Researcher: The target is a cupredoxin domain-containing protein from Caldilineaceae: MMRALWCVAALALLLTGCSDSPGALTVAMKDMHFRQGEVHVRAGQQVTLRVVNEDGYAHAFDIDAFAIHRPLVAHETAEIIFTPEAAGQYTFYCGSPGHVAAGMTGLLIVEE

The starting binder is a nanobody: EVQLVESGGGLVQAGGSLRLSCVASGINIRTHPMAWYRQPPGNERDWVATILRERTYYADSVKGRFTVSRDNAKNTLYLQMNSLEPEDTATYYCWDERNAIWGQGTLVTVSS

Where do they meet?

Modeller: The site comprises target loop residues Asp31 to His33, Gly56 to Ala58, Pro97 and Gly98, plus helical His99, Ala101 and Ala102. Numbering is sequential along each chain, with no antibody scheme. The structures and binding effects may be plausible, but all are computed, not measured.

In the binder's CDR2 loop, Leu52 lies against target Asp31 and Met32, Arg53 forms a salt bridge with Asp31, Arg55 hydrogen-bonds to His33, and binder Tyr57 rests on Ala102. Pro33 in CDR1 and Glu97 in CDR3 touch the target's own Tyr57, and Glu97 hydrogen-bonds to His99. Framework Tyr37 and Trp47 cover the region around target Pro97.

Researcher: What does valine in place of binder Leu52 do?

Modeller: It ranks worse. Leucine reaches target Asp31 and Met32, whereas the valine variant has no reliable placement. Being a carbon shorter, valine may fall short of that surface here.

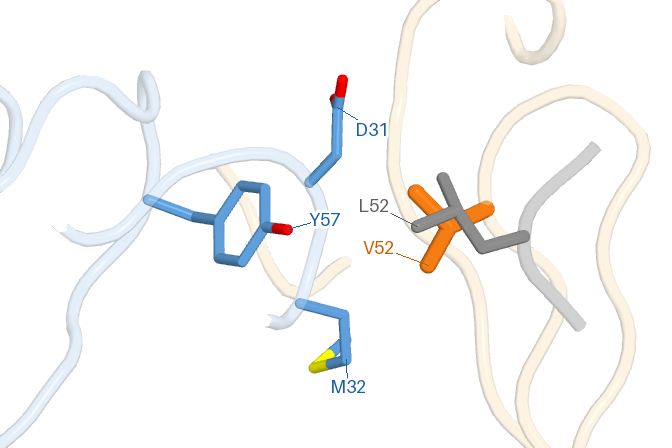
Valine in place of Leu52, with the old side chain gray, the new one orange, and target Asp31, Met32 and Tyr57 blue. Throughout, dashed lines are the polar contacts of just the one model drawn; the text counts only contacts that most of the models share.

Researcher: And threonine in place of binder Asn28, with aspartate in place of Asn99?

Modeller: Predicted affinity rises, and this becomes the working design. Neither position, in CDR1 and CDR3 respectively, holds a steady target contact before or after, so contacts don't explain the gain.

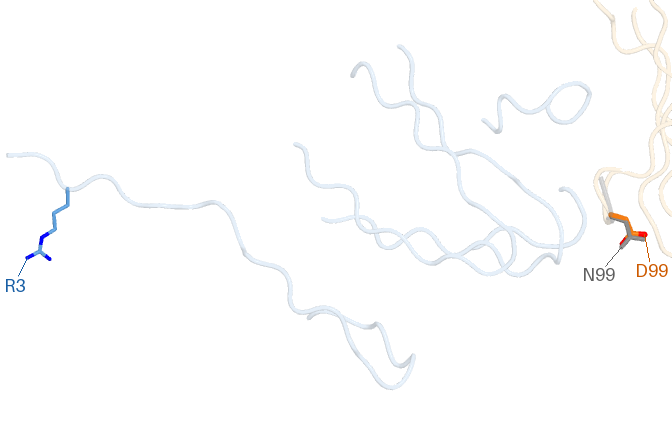
Aspartate in place of Asn99, with target Arg3.

Researcher: On that background, what about valine in place of Leu52?

Modeller: It is predicted to bind more weakly. Valine keeps target Met32 but loses Asp31, which fits its shorter reach.

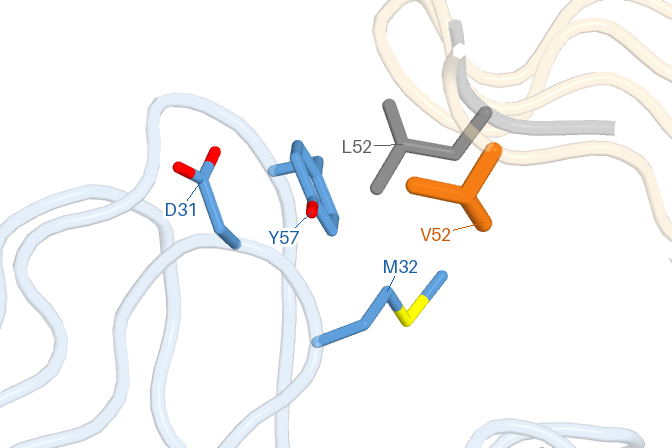
Valine in place of Leu52, beside target Asp31, Met32 and Tyr57.

Researcher: Asparagine in place of Leu52?

Modeller: That ranks far worse. The model can no longer dock the binder convincingly. A polar amide is probably a poor substitute for leucine against the greasy side chain of target Met32.

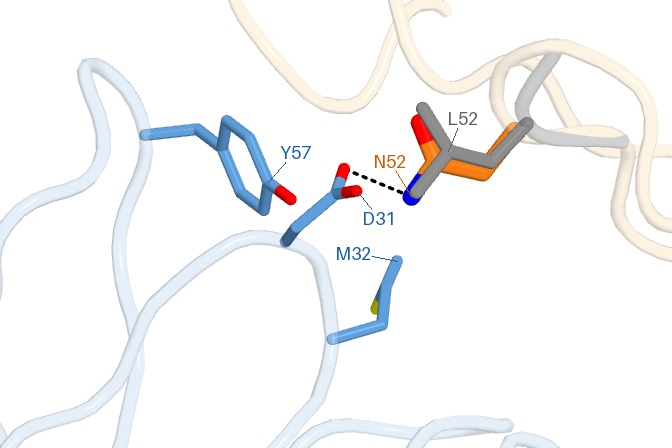
Asparagine in place of Leu52, near target Asp31, Met32 and Tyr57.

Researcher: How about alanine in place of Arg55 and threonine in place of Tyr57, both in the binder?

Modeller: By the model, this is far less likely to bind. In the working design, Arg55 hydrogen-bonds to the backbone of target Asp31 and the tyrosine leans on Ala102. With both shortened, no dependable complex emerges, and either mutation could be responsible.

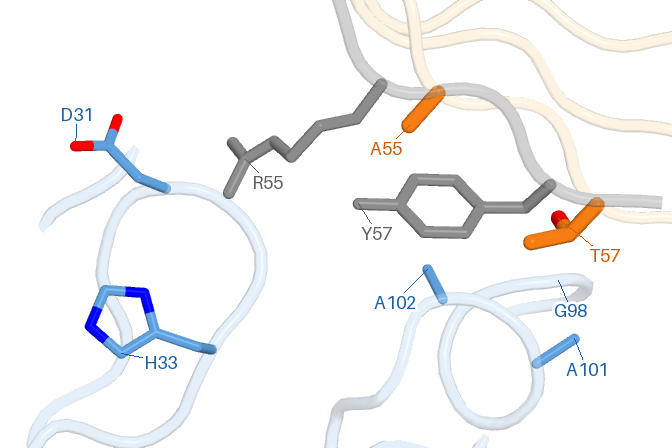
Alanine in place of Arg55 and threonine in place of binder Tyr57, with target Asp31, His33 and Ala102.

Researcher: At the same positions, asparagine in place of Arg55 and methionine in place of Tyr57?

Modeller: Predicted affinity falls sharply. The binder's position becomes uncertain. Asparagine can donate hydrogen bonds but may lack the length to reach target Asp31, though its effect can't be separated from methionine's.

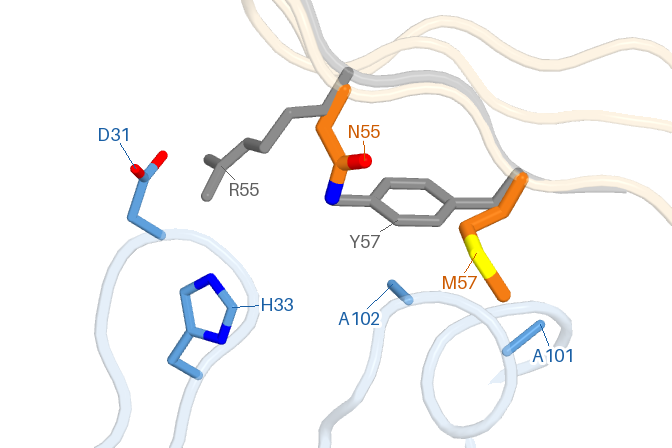
Asparagine in place of Arg55 and methionine in place of binder Tyr57, laid onto the earlier design's pose near target Asp31, His33 and Ala102.

Researcher: What happens with tryptophan in place of binder Leu52?

Modeller: The design ranks worse. Tryptophan still meets target Met32 but gives up Asp31. Its broad, rigid ring may fit this loop less well than leucine does.

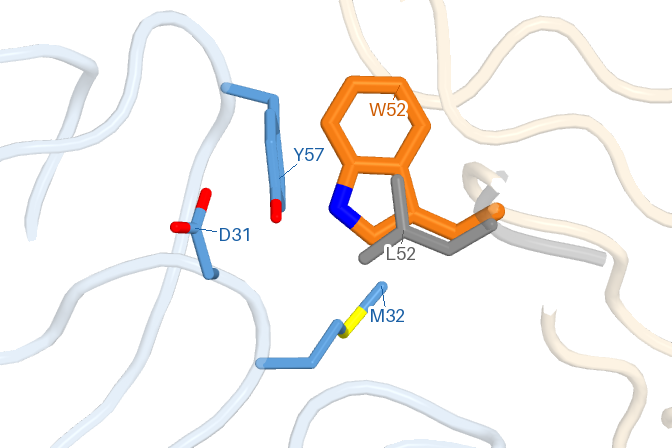
Tryptophan in place of Leu52, with target Asp31, Met32 and Tyr57.

Researcher: And isoleucine in place of Pro33, in CDR1?

Modeller: It is predicted to bind more tightly and is carried forward. Proline touched only target Tyr57, while isoleucine also reaches Met32. Binder Tyr57 gains contact with Met32 too, although Glu97 stops resting against target His99. Better burial of the methionine plausibly outweighs that loss.

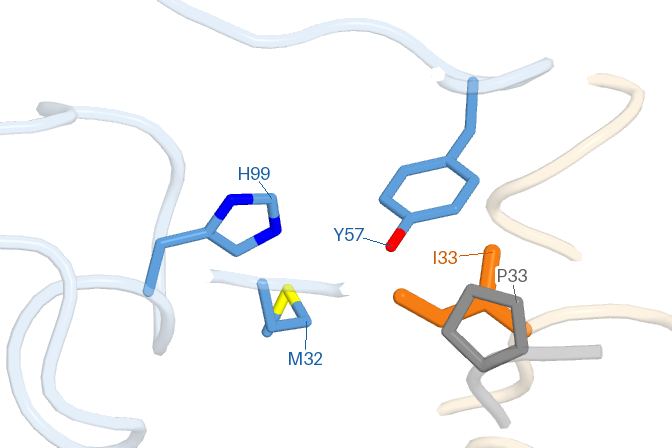
Isoleucine in place of Pro33, with target Met32, Tyr57 and His99.

Researcher: With Ile33 present, how does valine in place of Leu52 fare?

Modeller: It ranks far worse. Leucine now only grazes target Asp31, Met32 and Tyr57, yet shortening it leaves no trustworthy binding arrangement. Such light contacts don't readily explain so large a drop.

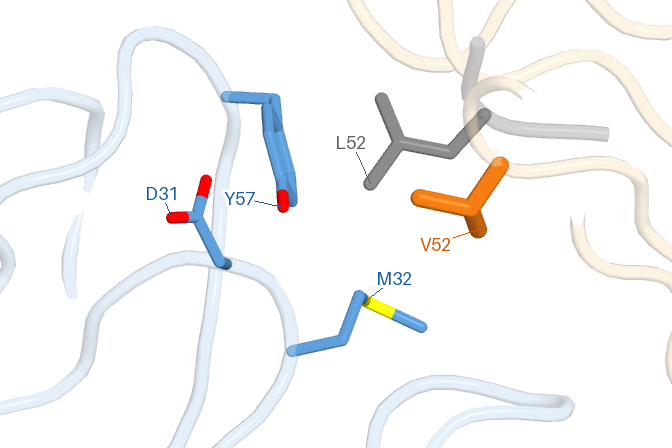
Valine in place of Leu52, alongside target Asp31, Met32 and Tyr57.

Researcher: Asparagine in place of binder Asp99, restoring the original residue?

Modeller: Predicted affinity falls steeply, so aspartate stays. It has no lasting target contact, yet the variant can't be placed with confidence. Contacts offer no explanation.

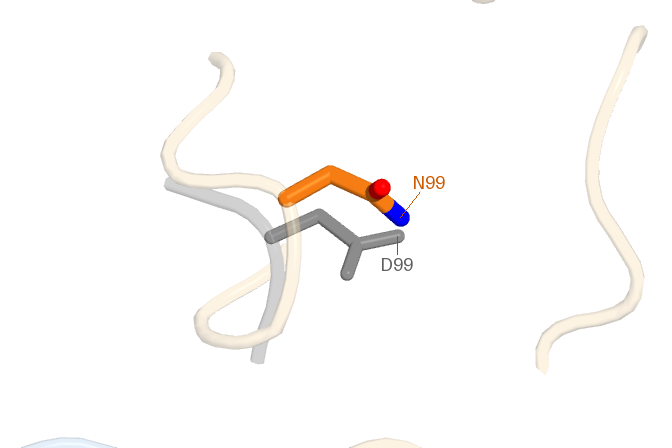
Asparagine in place of Asp99, laid onto the earlier design's pose, with no target residue close enough to draw.

Researcher: What about proline in place of Ile33, valine in place of Leu52 and alanine in place of binder Tyr57, all together?

Modeller: The combination ranks better and becomes the working design. Pro33 keeps isoleucine's contacts with target Met32 and Tyr57. Val52 sits against Asp31 and Met32, which leucine only brushed, and Ala57 meets Ala101 and Ala102, where tyrosine met Met32 and Ala102. Binder Thr50 now touches Met32, and Arg53 lies against Asp31. Arg55 loses a salt bridge with Asp31 but gains a hydrogen bond to the backbone of Ala102.

Only Ala57 distinguishes this design from the third step's variant, so alanine helps in that setting. Removing the ring may let CDR2 settle closer, bringing valine within reach.

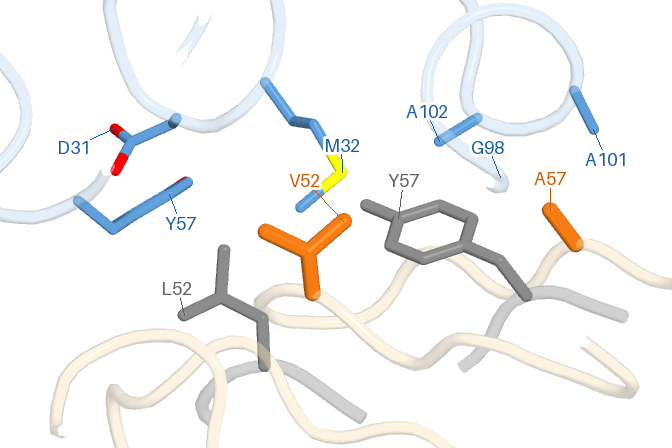
Alanine in place of binder Tyr57 and valine in place of Leu52, with target Asp31, Met32, Ala101 and Ala102.

Researcher: Tyrosine in place of binder Val52?

Modeller: It is predicted to bind much more weakly. Tyrosine keeps contact with target Asp31 and Met32 and even adds a hydrogen bond to Asp31. But binder Thr50 loses Met32, and Arg53 no longer nestles against Asp31, suggesting that the ring crowds its neighbours away.

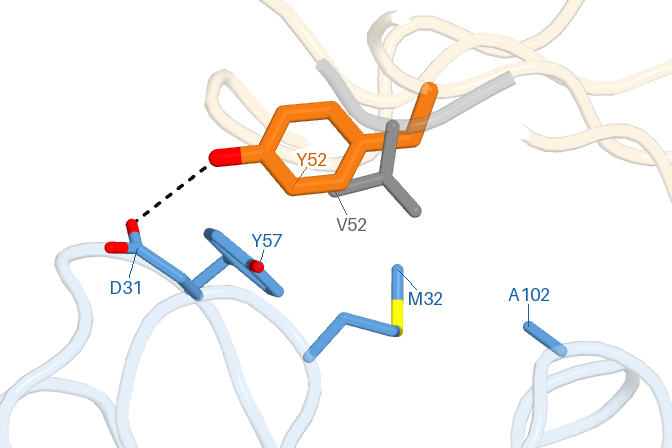
Tyrosine in place of Val52, with target Asp31, Met32, Tyr57 and Ala102.

Researcher: And tryptophan in place of binder Pro33, with glutamine in place of Arg55?

Modeller: The model makes this far less likely to bind. It finds no convincing complex. Proline fitted against target Met32 and Tyr57, where tryptophan may be too large. Arginine hydrogen-bonded to His33 and the backbones of Asp31 and Ala102, a network glutamine probably can't span. Either could account for the result.

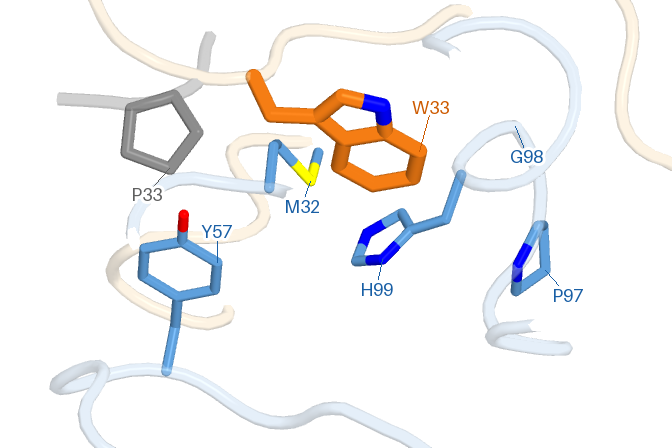
Tryptophan in place of Pro33, with target Met32, Tyr57 and His99.

Researcher: In CDR2, asparagine in place of Thr50 and tyrosine in place of Arg53?

Modeller: This step ranks far worse. The binding arrangement is left unresolved. Tyrosine can't replace arginine's salt bridge to target Asp31, and asparagine lacks the methyl group threonine can offer Met32. Their separate costs are unknown.

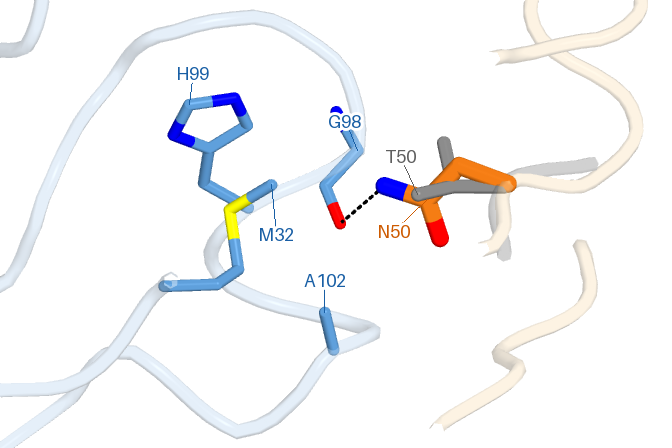
Asparagine in place of Thr50, with target Met32, Gly98, His99 and Ala102.

Researcher: What does isoleucine in place of binder Arg55 do alone?

Modeller: Predicted affinity falls. Isoleucine touches target Ala102, but arginine's hydrogen bonds disappear. Binder Pro33 and Thr50 also lose Met32, and Arg53 loses its close fit against Asp31, so Arg55 seems to steady the surrounding interface.

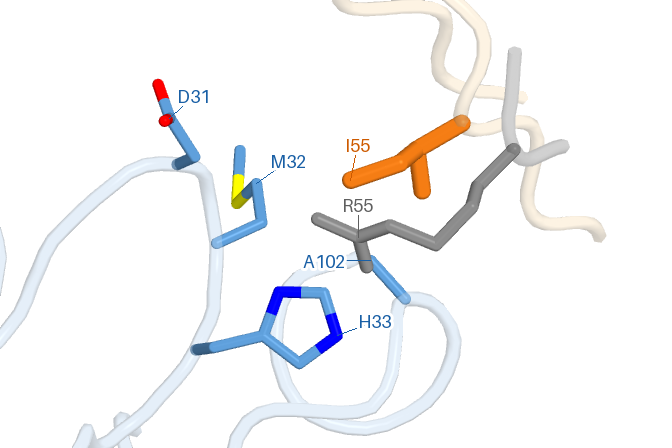
Isoleucine in place of Arg55, with target Asp31, Met32, His33 and Ala102.

Researcher: In the binder's CDR1, serine in place of Arg30, aspartate in place of Thr31 and aspartate in place of His32?

Modeller: The ranking is about the same, and the mutations aren't kept. None of these positions steadily engages the target before or after, which may be why the shift toward negative charge is tolerated.

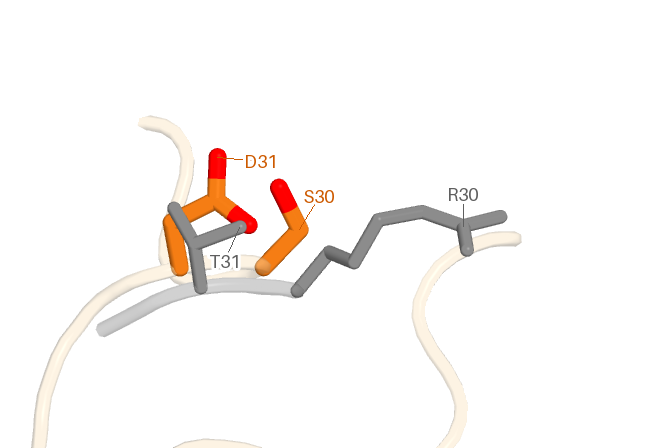
Serine in place of Arg30 and aspartate in place of Thr31, with no target residue near enough to show.

Researcher: Isoleucine in place of binder Val52, with lysine in place of Arg53?

Modeller: Predicted affinity holds roughly level, and the working design stands. Isoleucine covers target Asp31 and Met32 as valine does. Lysine retains the salt bridge to Asp31, though without arginine's additional packing. Together they appear to preserve the essential chemistry.

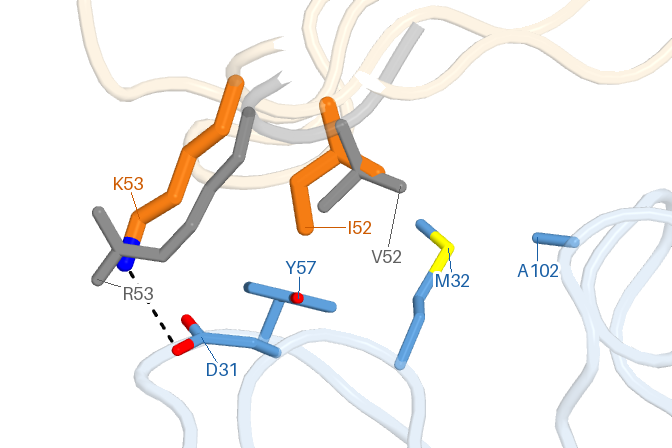
Isoleucine in place of Val52 and lysine in place of Arg53, with target Asp31 and Met32.

Researcher: And asparagine in place of binder Asp99 on this working design?

Modeller: It ranks about the same, and aspartate is retained. Neither residue makes a stable target contact. The same mutation was very costly earlier, so its effect seems to depend on the rest of the binder.

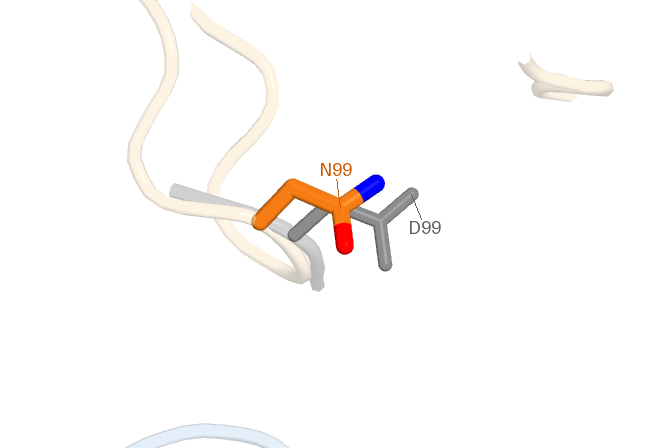
Asparagine in place of Asp99, with no target residue within drawing range.

Researcher: Which design is best overall?

Modeller: The one from the eleventh step: EVQLVESGGGLVQAGGSLRLSCVASGITIRTHPMAWYRQPPGNERDWVATIVRERTAYADSVKGRFTVSRDNAKNTLYLQMNSLEPEDTATYYCWDERDAIWGQGTLVTVSS

It carries threonine in place of Asn28, valine in place of Leu52, alanine in place of Tyr57 and aspartate in place of Asn99. It ranks far better than the start, and its interface is predicted with confidence.

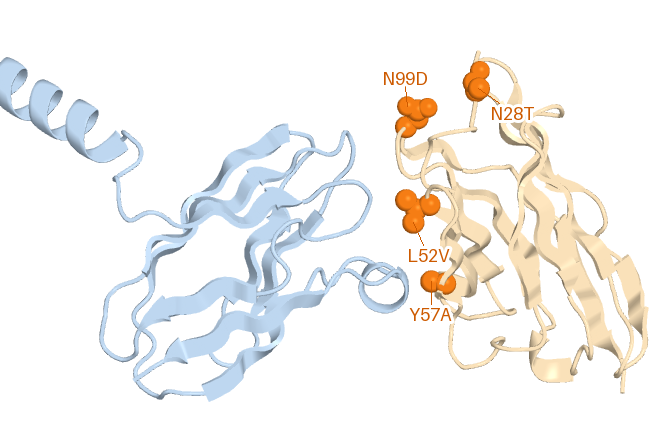
The whole final complex, target pale blue and binder pale orange, with side chains that differ from the start as orange spheres.

Researcher: What does this target want from a binder?

Modeller: The predictions favor compact, largely nonpolar side chains around target Met32, supplied by binder Pro33, Thr50 and Val52. Valine succeeds only in designs that also have the small Ala57 facing target Ala101 and Ala102, so those positions are best chosen together.

They also favor a positive charge at binder position 53 for target Asp31, and arginine at 55 to link His33 with the target backbone. Binder Tyr37 and Trp47 cover target Pro97, while Glu97 meets target Tyr57 and hydrogen-bonds to His99, though alternatives at those positions are untested.

The predictions disfavor large aromatics or asparagine at binder position 52, replacing Arg55, and gaining a hydrogen bond at the expense of the neighbouring fit.